Antibody Fv design against an REase AHJR-like domain

Target, an REase AHJR-like domain-containing protein from Cyanobacteriota: MSYHKHQSLLEHRRVLTLAREYRSEGYDVTVYPDAKELPEPLSKCPVDLVARGEDSVIAVEVRTRESLTLKGLEDLRRIAETVKHIPGWVFELVVTNPRKPRNVGSTDV

Starting Fv: VH: QVQLQQPGAELVRPGASVKLSCKASGYTFTSHRINWFKQRPDQGLEWIGRIFVIDGWAHYNQKFKDKAILTVDRSSSTAYMQLSSLTSEDSAVYYCTRTSRVGTGAYALGYWGQGTSVTVSS VL: DVVMTQTPLSLPVSLGDQASISCRSSQTLLDDDGASFFHWYLQKPGQSPKLLIYKISNRASGVPDRFSGSGSGTDFTLKISRVEAEDLGVYFCSQAYENQITFGGGTKLEIK

Folding the sequences together gives this model.
Amino acid sequence: MSYHKHQSLLEHRRVLTLAREYRSEGYDVTVYPDAKELPEPLSKCPVDLVARGEDSVIAVEVRTRESLTLKGLEDLRRIAETVKHIPGWVFELVVTNPRKPRNVGSTDV
Amino acid sequence: QVQLQQPGAELVRPGASVKLSCKASGYTFTSHRINWFKQRPDQGLEWIGRIFVIDGWAHYNQKFKDKAILTVDRSSSTAYMQLSSLTSEDSAVYYCTRTSRVGTGAYALGYWGQGTSVTVSS
Amino acid sequence: DVVMTQTPLSLPVSLGDQASISCRSSQTLLDDDGASFFHWYLQKPGQSPKLLIYKISNRASGVPDRFSGSGSGTDFTLKISRVEAEDLGVYFCSQAYENQITFGGGTKLEIK
């Protein structure tokens, strides 16, 4: 069994859309990373995708309102606390919402 | 001033390994990716892979996944590429490059090292 | 994988001529944001490549206005209105639309 949590079709579609959006902004995206594709602290806290940018790595979880139960919120707090202690990593929760704001930078050439 | 310093030449024997260095200066090393390229004489450029200096994770061209290992040493601001099991096909100039942002979601290779000429001979 | 095909492979010119170099990609690079991943590089003799034109048509810092880039979809063109001696070298097109970077095979601009 995958250690990926149960996922609705709506959540899955949003993960794929986010991946395309991050890639168009210059990120390298891994969707549904295996434990070996994650830092050891996250090996038991799977995330929906990882977007690697120039100066940060974004761990993303996608939820619907149905998946935001009390247990679901406890799981998210655990993931967020774990990511908080990994240098250069940040955690983002997406709740069937508009896409994450794009990384906007200046031209340096 | 952004600089990527590479040694000029390496002479190695077939079957050996070589570790090529790319010392970065003039910018915050952890803020940009490093890409590596191979150029054989009178040929184009082949992308070997990139390393995300922030976490040390590397993304490889499938062609090179069993040939190259990319690493970084943050304390010395140096990126490395190790090439293994060298053959004459590995004789080339190898470049490291740093990305430059050229717009929203867009990057180009704005800074290049001078290249290391690797010669594999008996 | 995206294949970048440049023509011609060699372009002999006289100083002061206009030069035109073509690059064709195996996939369209102009979806919503695709144009932002196409660039031109110049490698002068004995030097490393240097960024020349980014995002199809924008000149990099210090690049003279005799260089211009254009294109859309799969077809891209670099033009030099009046070739000067410092323009000699090998021109490469590139793309980074997918998680890979690919270059064209190069066009050598040389004096007749």
């Amino acid at each position: 069994m995958s250690y990926h949590k149960h996922q609705s079709l709506l959540e899955h579609r949003r993960v794929l859309t986010l991946a395309r959006e991050y890639r168009s902004e210059g990120y390298d995206v891994t969707v549904y990373p295996d434990a070996k594709e994650l830092p050891e602290p996250l090996s038991k806290c799977p995330v929906d995708l990882v977007a690697r940018g120039e100066d940060s790595v974004i761990a993303v979880e996608v939820r619907t309102r149905e998946s935001l139960t009390l247990k679901g919120l406890e799981d998210l707090r655990r993931i967020a606390e774990t990511v908080k202690h990994i240098p250069g990593w940040v955690f983002e929760l997406v709740v069937t919402n508009p896409r994450k704001p794009r990384n906007v930078g200046s031209t340096d050439v | 001033q952004v600089q990527l310093q590479q040694p000029g030449a390496e002479l190695v024997r077939p079957g050996a390994s070589v570790k090529l260095s790319c010392k970065a200066s003039g910018y915050t090393f952890t803020s940009h990716r490093i890409n590596w390229f191979k150029q054989r004489p009178d040929q184009g450029l082949e992308w070997i892979g990139r390393i995300f200096v922030i976490d040390g994770w590397a993304h490889y061209n499938q062609k090179f996944k069993d040939k190259a290992i990319l690493t970084v040493d943050r304390s010395s601001s140096t990126a490395y590429m190790q090439l293994s099991s060298l053959t004459s096909e590995d004789s080339a100039v190898y470049y490291c490059t740093r990305t430059s942002r050229v717009g929203t979601g867009a990057y180009a290779l704005g800074y290049w090292g001078q290249g290391t000429s690797v010669t594999v001979s008996s | 994988d995206v294949v970048m095909t440049q023509t011609p492979l060699s372009l002999p010119v006289s100083l002061g001529d206009q030069a035109s170099i073509s690059c064709r990609s195996s996939q369209t690079l102009l979806d919503d944001d695709g144009a932002s991943f196409f660039h031109w590089y110049l490698q002068k003799p004995g030097q490393s490549p240097k960024l020349l034109i980014y995002k199809i048509s924008n000149r990099a810092s210090g690049v003279p206005d005799r260089f211009s880039g254009s294109g859309s979809g799969t077809d891209f063109t670099l033009k030099i209105s009046r070739v000067e001696a410092e323009d000699l070298g090998v021109y490469f097109c590139s793309q980074a639309y997918e998680n890979q970077i690919t270059f064209g095979g190069g066009t050598k601009l040389e004096i007749k």

Binder residues carry HC (heavy chain) or LC (light chain), and unprefixed residues belong to the target. Numbering is sequential along each chain. All structures and binding outcomes here were computed, not measured.

The site ran from helical S24 through G26 to strand residue D28, and took in R52, the G53–D55 loop after it, and G88. Initially, HC R33 formed a salt bridge with E54, HC R50 with D28, and HC D55 with R52.

In round 1, HC F52Q and HC S100T improved predicted binding. HC F52 had packed against D28, R52 and G53. The glutamine kept the R52 contact and hydrogen-bonded to the G53 backbone, which a phenyl ring cannot do. The pose shifted: HC R33 gained a salt bridge to D28, HC W57 reached E37, and HC H59 lost its hydrogen bond to D28. HC 100 made no steady contact either way, making the glutamine the likelier contributor, though it was not tested alone. Both edits were kept.

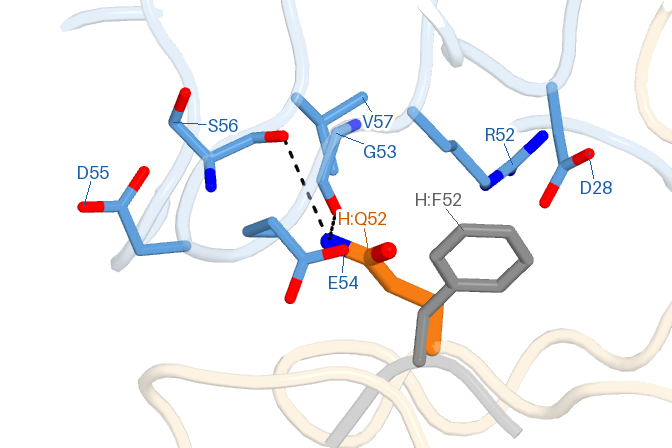
HC F52Q with target D28 and R52–V57, showing the old side chain in gray, the new in orange and target residues in blue. Each close-up shows one of several predicted models, with close polar atoms joined by dashes; the text goes by what most predictions agree on, which may be fewer bonds.

Round 2 tried HC R50Q with HC Y107W, and the best design so far was by far the better predicted binder. The variant could not be placed reliably on the target. Glutamine lacks the charge HC R50 had used to pair with D28, and tryptophan added bulk where HC Y107 had met E54. Either could have been responsible.

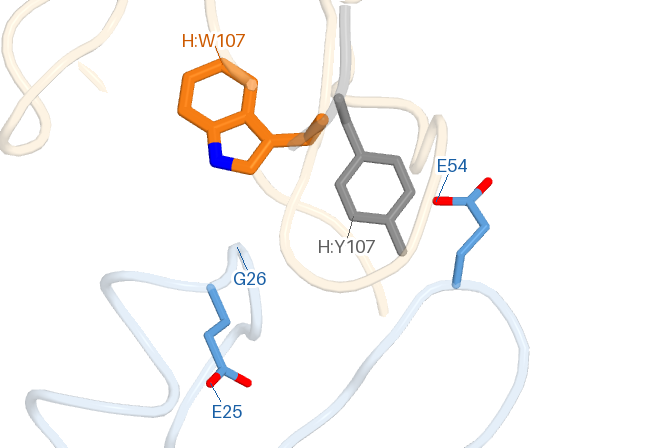
HC Y107W with target E25, G26 and E54.

Swapping in HC R33A and LC N99R in round 3 left a much weaker predicted binder, with no dependable pose. HC R33 had bridged D28 and E54 and hydrogen-bonded to the G26 backbone, all beyond an alanine side chain. LC N99 had hydrogen-bonded to D28 and the Y27 backbone, where the longer arginine may not have fitted.

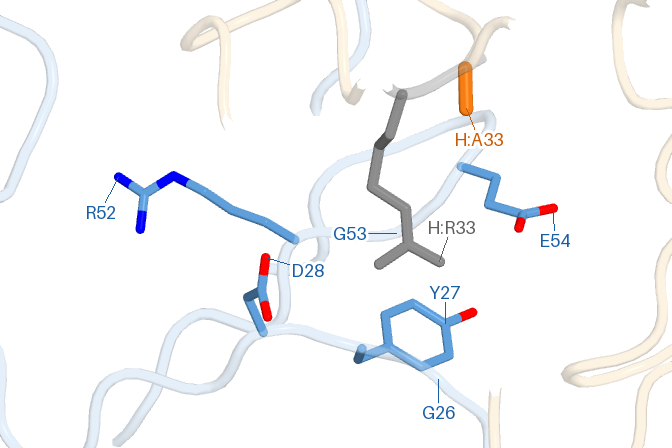
HC R33A with target G26–D28 and R52–E54.

In round 4, HC A106P and LC E98Q made modelled binding much better. The proline packed against G26, whereas alanine had made no steady contact, and it may also have stiffened CDR-H3. LC 98 stopped grazing R23 and shed a negative charge, plausibly useful against an acidic site. HC R33 gained a hydrogen bond to the R52 backbone, HC Q52 packed against V57 and HC D55 against R52, while HC Y107 left E54. Both edits were carried forward.

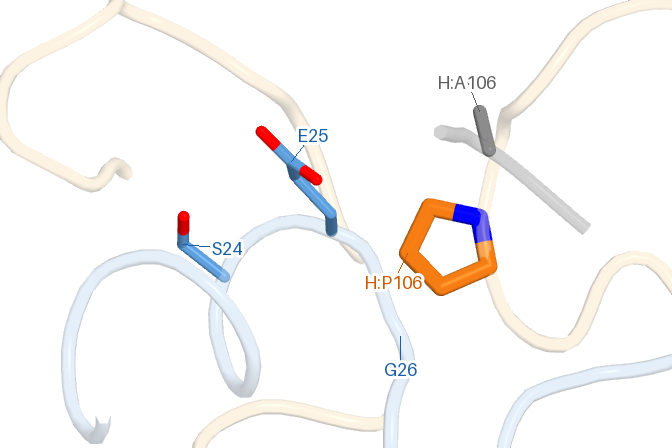
HC A106P with target S24, E25 and G26.

Round 5 introduced HC D55E and HC T104A, and the best design so far remained the much stronger predicted binder. No convincing complex emerged. HC D55 had packed and paired with R52; glutamate keeps the charge but holds it one carbon farther out, perhaps too far. HC T104 had made no steady contact, though it could have shaped its loop.

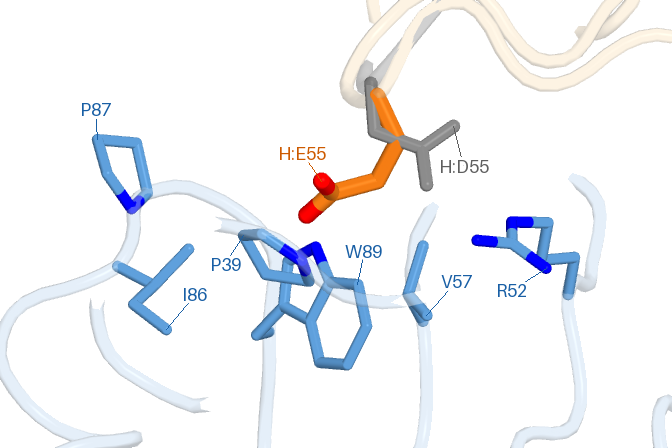
HC D55E laid onto the earlier design's pose, with target R52, V57, W89 and nearby residues.

Swapping in HC R33L and HC I54K in round 6 sharply weakened predicted binding and left the pose uncertain. Leucine could supply none of the arginine's salt bridges or side-chain hydrogen bonds. Lysine put a flexible, charged chain where HC I54 had rested against D55, S56 and G88.

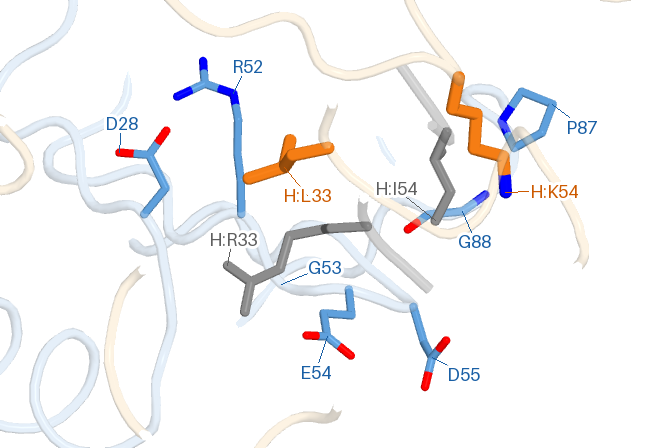
HC R33L and HC I54K with target D28, R52–D55, P87 and G88.

In round 7, HC D55E and LC D32I made predicted binding much worse, again without a reliable pose. LC D32 had no steady target contact. Two such results with different partner edits pointed to the glutamate, suggesting that pairing with R52 depended on length as well as charge.

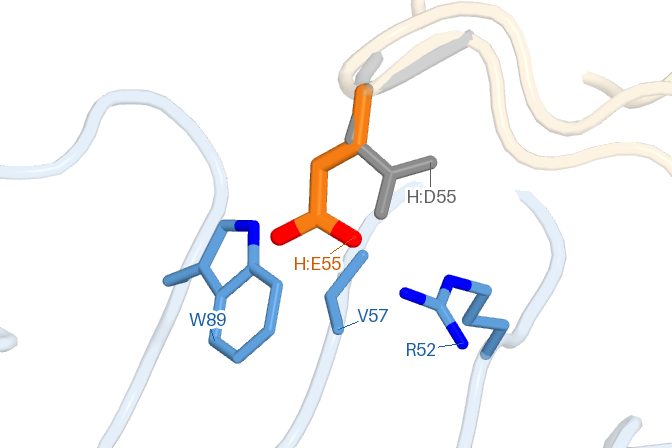
HC D55E laid onto the earlier design's pose, with target R52, V57 and W89.

Round 8 tested HC H59N with HC P106K, and neither the variant nor the best design so far was clearly the better predicted binder. Asparagine packed against D28 as histidine had. Lysine gave up the proline's G26 contact and only brushed S24. HC Y107 traded G26 for E54, and HC I54 reached V57, so gains may have offset losses. The edits were not kept.

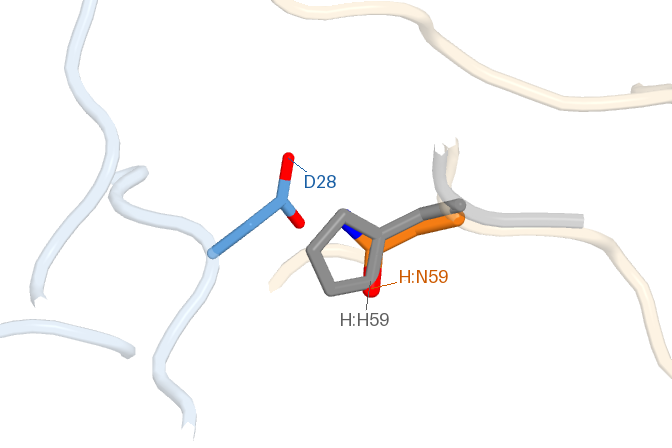
HC H59N with target D28.

Swapping in LC F37M alone in round 9 gave a stronger predicted binder, and it was kept. Both side chains packed against S24, but flexible methionine may have fitted the helix better than a rigid ring. HC I54 gained contact with V57, while LC N99 stopped packing against R23.

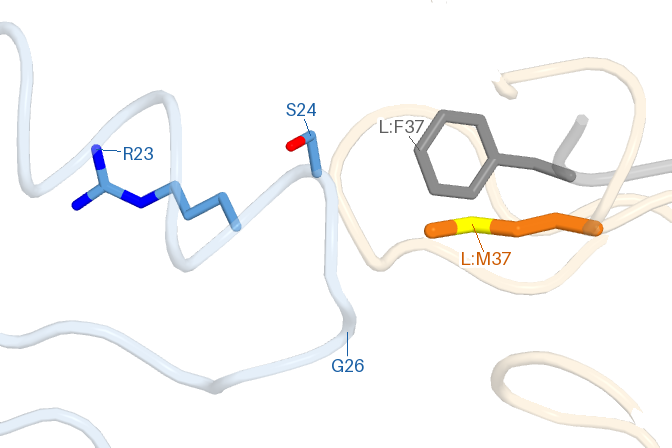
LC F37M with target R23, S24 and G26.

In round 10, HC W57F and HC Y107H improved modelled binding. The smaller phenylalanine still packed against E37 and R52, so the indole appeared dispensable. Histidine only grazed G26, losing the tyrosine's hydrogen bond to that backbone, but LC N99 now packed against G26 and hydrogen-bonded to the Y27 backbone. HC T99 lost its hydrogen bond to E54. Smaller rings may have let neighbors settle in. Both edits were kept.

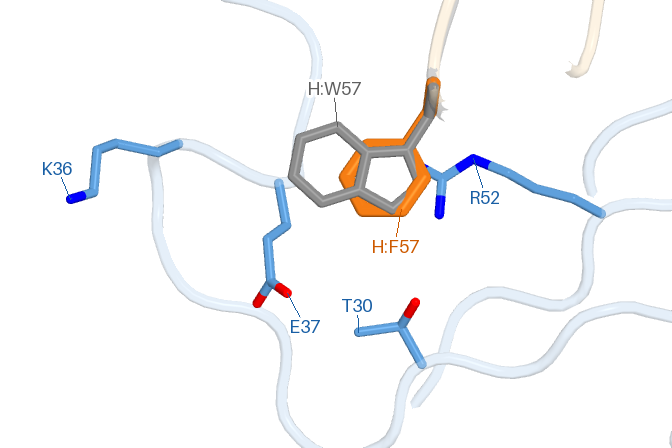
HC W57F with target T30, K36, E37 and R52.

Round 11 paired HC R33D with LC M37L, and the best design so far was the better predicted binder by a wide margin. The variant had no trustworthy pose. Aspartate put a negative charge where arginine had bridged D28 and E54, probably repelling both. This obscured any effect of branched leucine at the S24 contact.

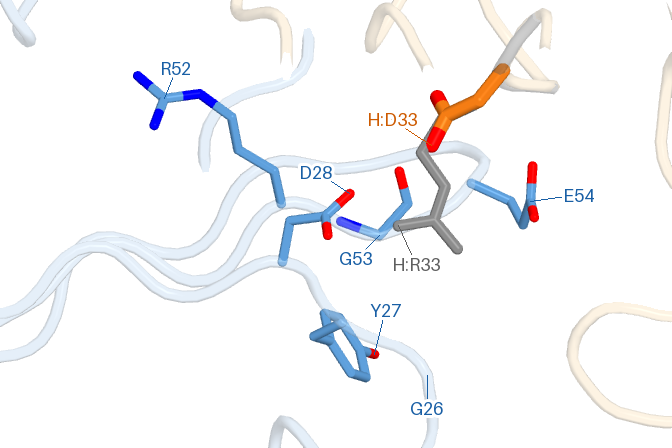
HC R33D laid onto the earlier design's pose, with target G26–D28 and R52–E54.

Swapping in HC R33M alone in round 12 left a weaker predicted binder. Methionine packed along R52, G53 and E54 and kept the main-chain hydrogen bond to E54, and HC T99 regained its own. However, both salt bridges and the hydrogen bonds to the G26 and R52 backbones disappeared. A long, unbranched chain apparently replaced the arginine's packing, but not its charged tip.

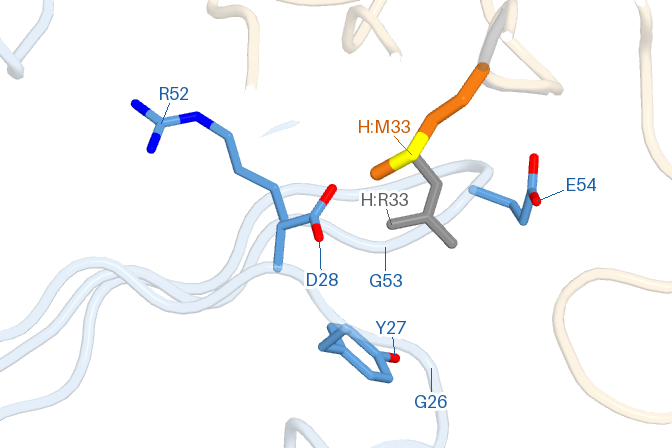
HC R33M with target G26–D28 and R52–E54.

In round 13, HC P106V made predicted binding much worse. Proline had by then packed against E25 and G26, while valine made no steady contact. HC R33, HC Q52 and HC I54 each lost a packing contact, and new hydrogen bonds from HC T99 and HC H107 to E54 did not compensate. Since lysine had been tolerated alongside HC H59N, lost packing was probably not the whole cause; valine's branching near the backbone may have distorted the loop.

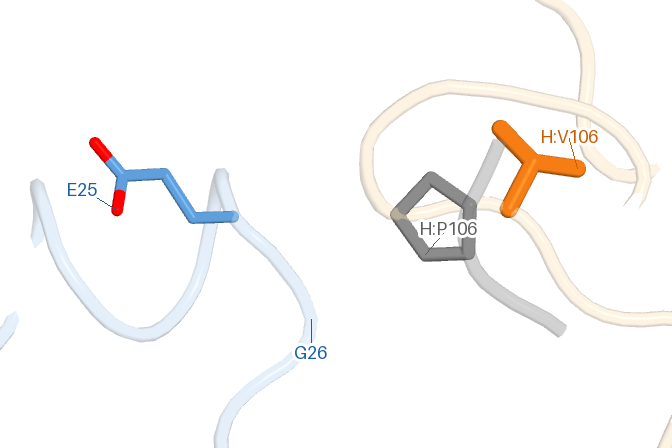
HC P106V with target E25 and G26.

Round 14 combined HC Q52F with LC I56V, and the best design so far was much the better predicted binder. The restored ring packed against D28 and R52 but lost the V57 contact and the G53 hydrogen bond. HC R33 stopped packing against G53 and E54, although HC H59 and LC N99 regained hydrogen bonds to D28. LC 56 had no steady contact in either form, so this supported round 1's case for glutamine without isolating it.

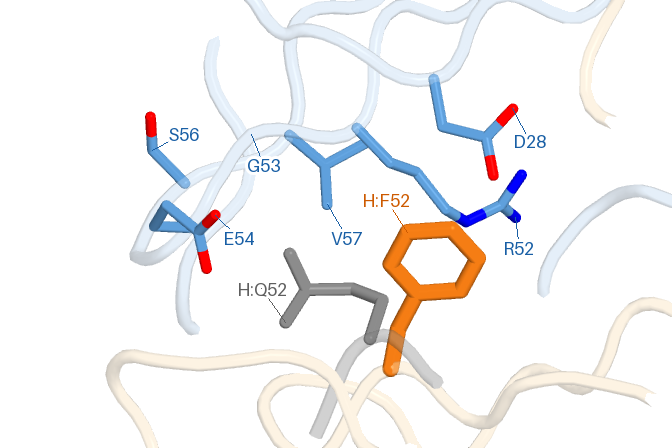
HC Q52F with target D28, R52–E54, S56 and V57.

Swapping in HC S31D and HC F57L in round 15 left a far weaker predicted binder that could not be reliably positioned. HC S31 had sat at the edge of E54 and D55, where another acid would probably be repelled. Leucine removed the flat aromatic face that had lain against E37 and R52. Their effects could not be separated.

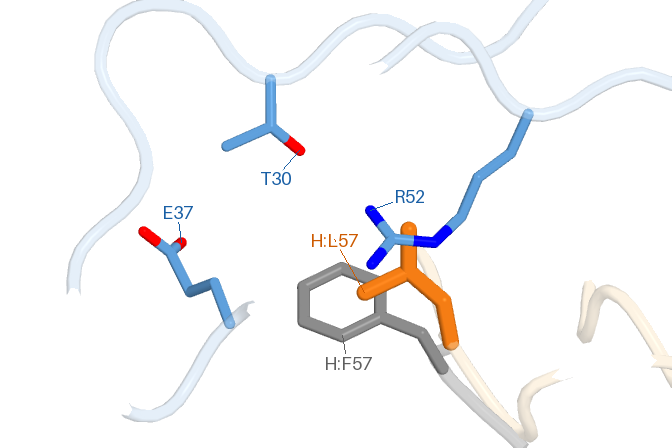
HC F57L laid onto the earlier design's pose, with target T30, E37 and R52.

The best design overall came from round 10 and carried HC F52Q, HC W57F, HC S100T, HC A106P, HC Y107H, LC F37M and LC E98Q. It was predicted to bind far better than the start, with a confidently modelled interface.

Final Fv: VH: QVQLQQPGAELVRPGASVKLSCKASGYTFTSHRINWFKQRPDQGLEWIGRIQVIDGFAHYNQKFKDKAILTVDRSSSTAYMQLSSLTSEDSAVYYCTRTTRVGTGPHALGYWGQGTSVTVSS VL: DVVMTQTPLSLPVSLGDQASISCRSSQTLLDDDGASMFHWYLQKPGQSPKLLIYKISNRASGVPDRFSGSGSGTDFTLKISRVEAEDLGVYFCSQAYQNQITFGGGTKLEIK

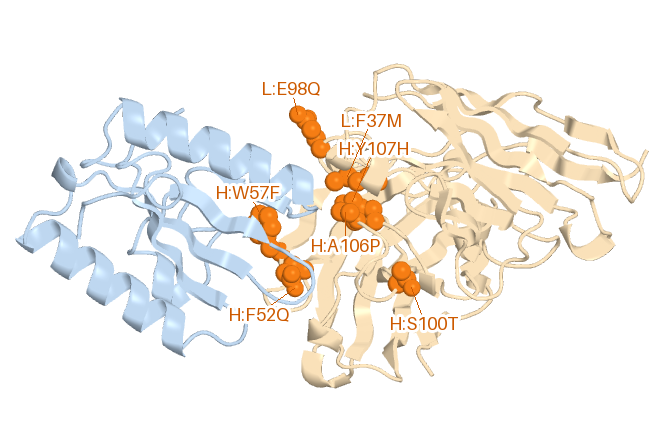
The final complex, with the target in pale blue, the binder in pale orange and side chains differing from the start as orange spheres.

For this target, the predictions favored positive charge facing D28 and E54. Arginine at HC 33 reached both acids and the nearby backbone, and HC R50 added a second bridge to D28. Around R52 they favored a short acid at HC 55, glutamine at HC 52 for the G53 backbone, and an aromatic ring at HC 57, with HC I54 packing against D55–V57 and G88. Along R23–Y27 they favored proline at HC 106, methionine at LC 37 and backbone hydrogen bonds from LC N99.

The clearest edits to avoid, each predicted to weaken binding on its own, were HC R33M and HC P106V. On evidence from paired edits, the predictions also disfavored other replacements of HC R33, lengthening HC D55, neutralizing HC R50, phenylalanine at HC 52, losing the HC 57 ring and adding acids near E54.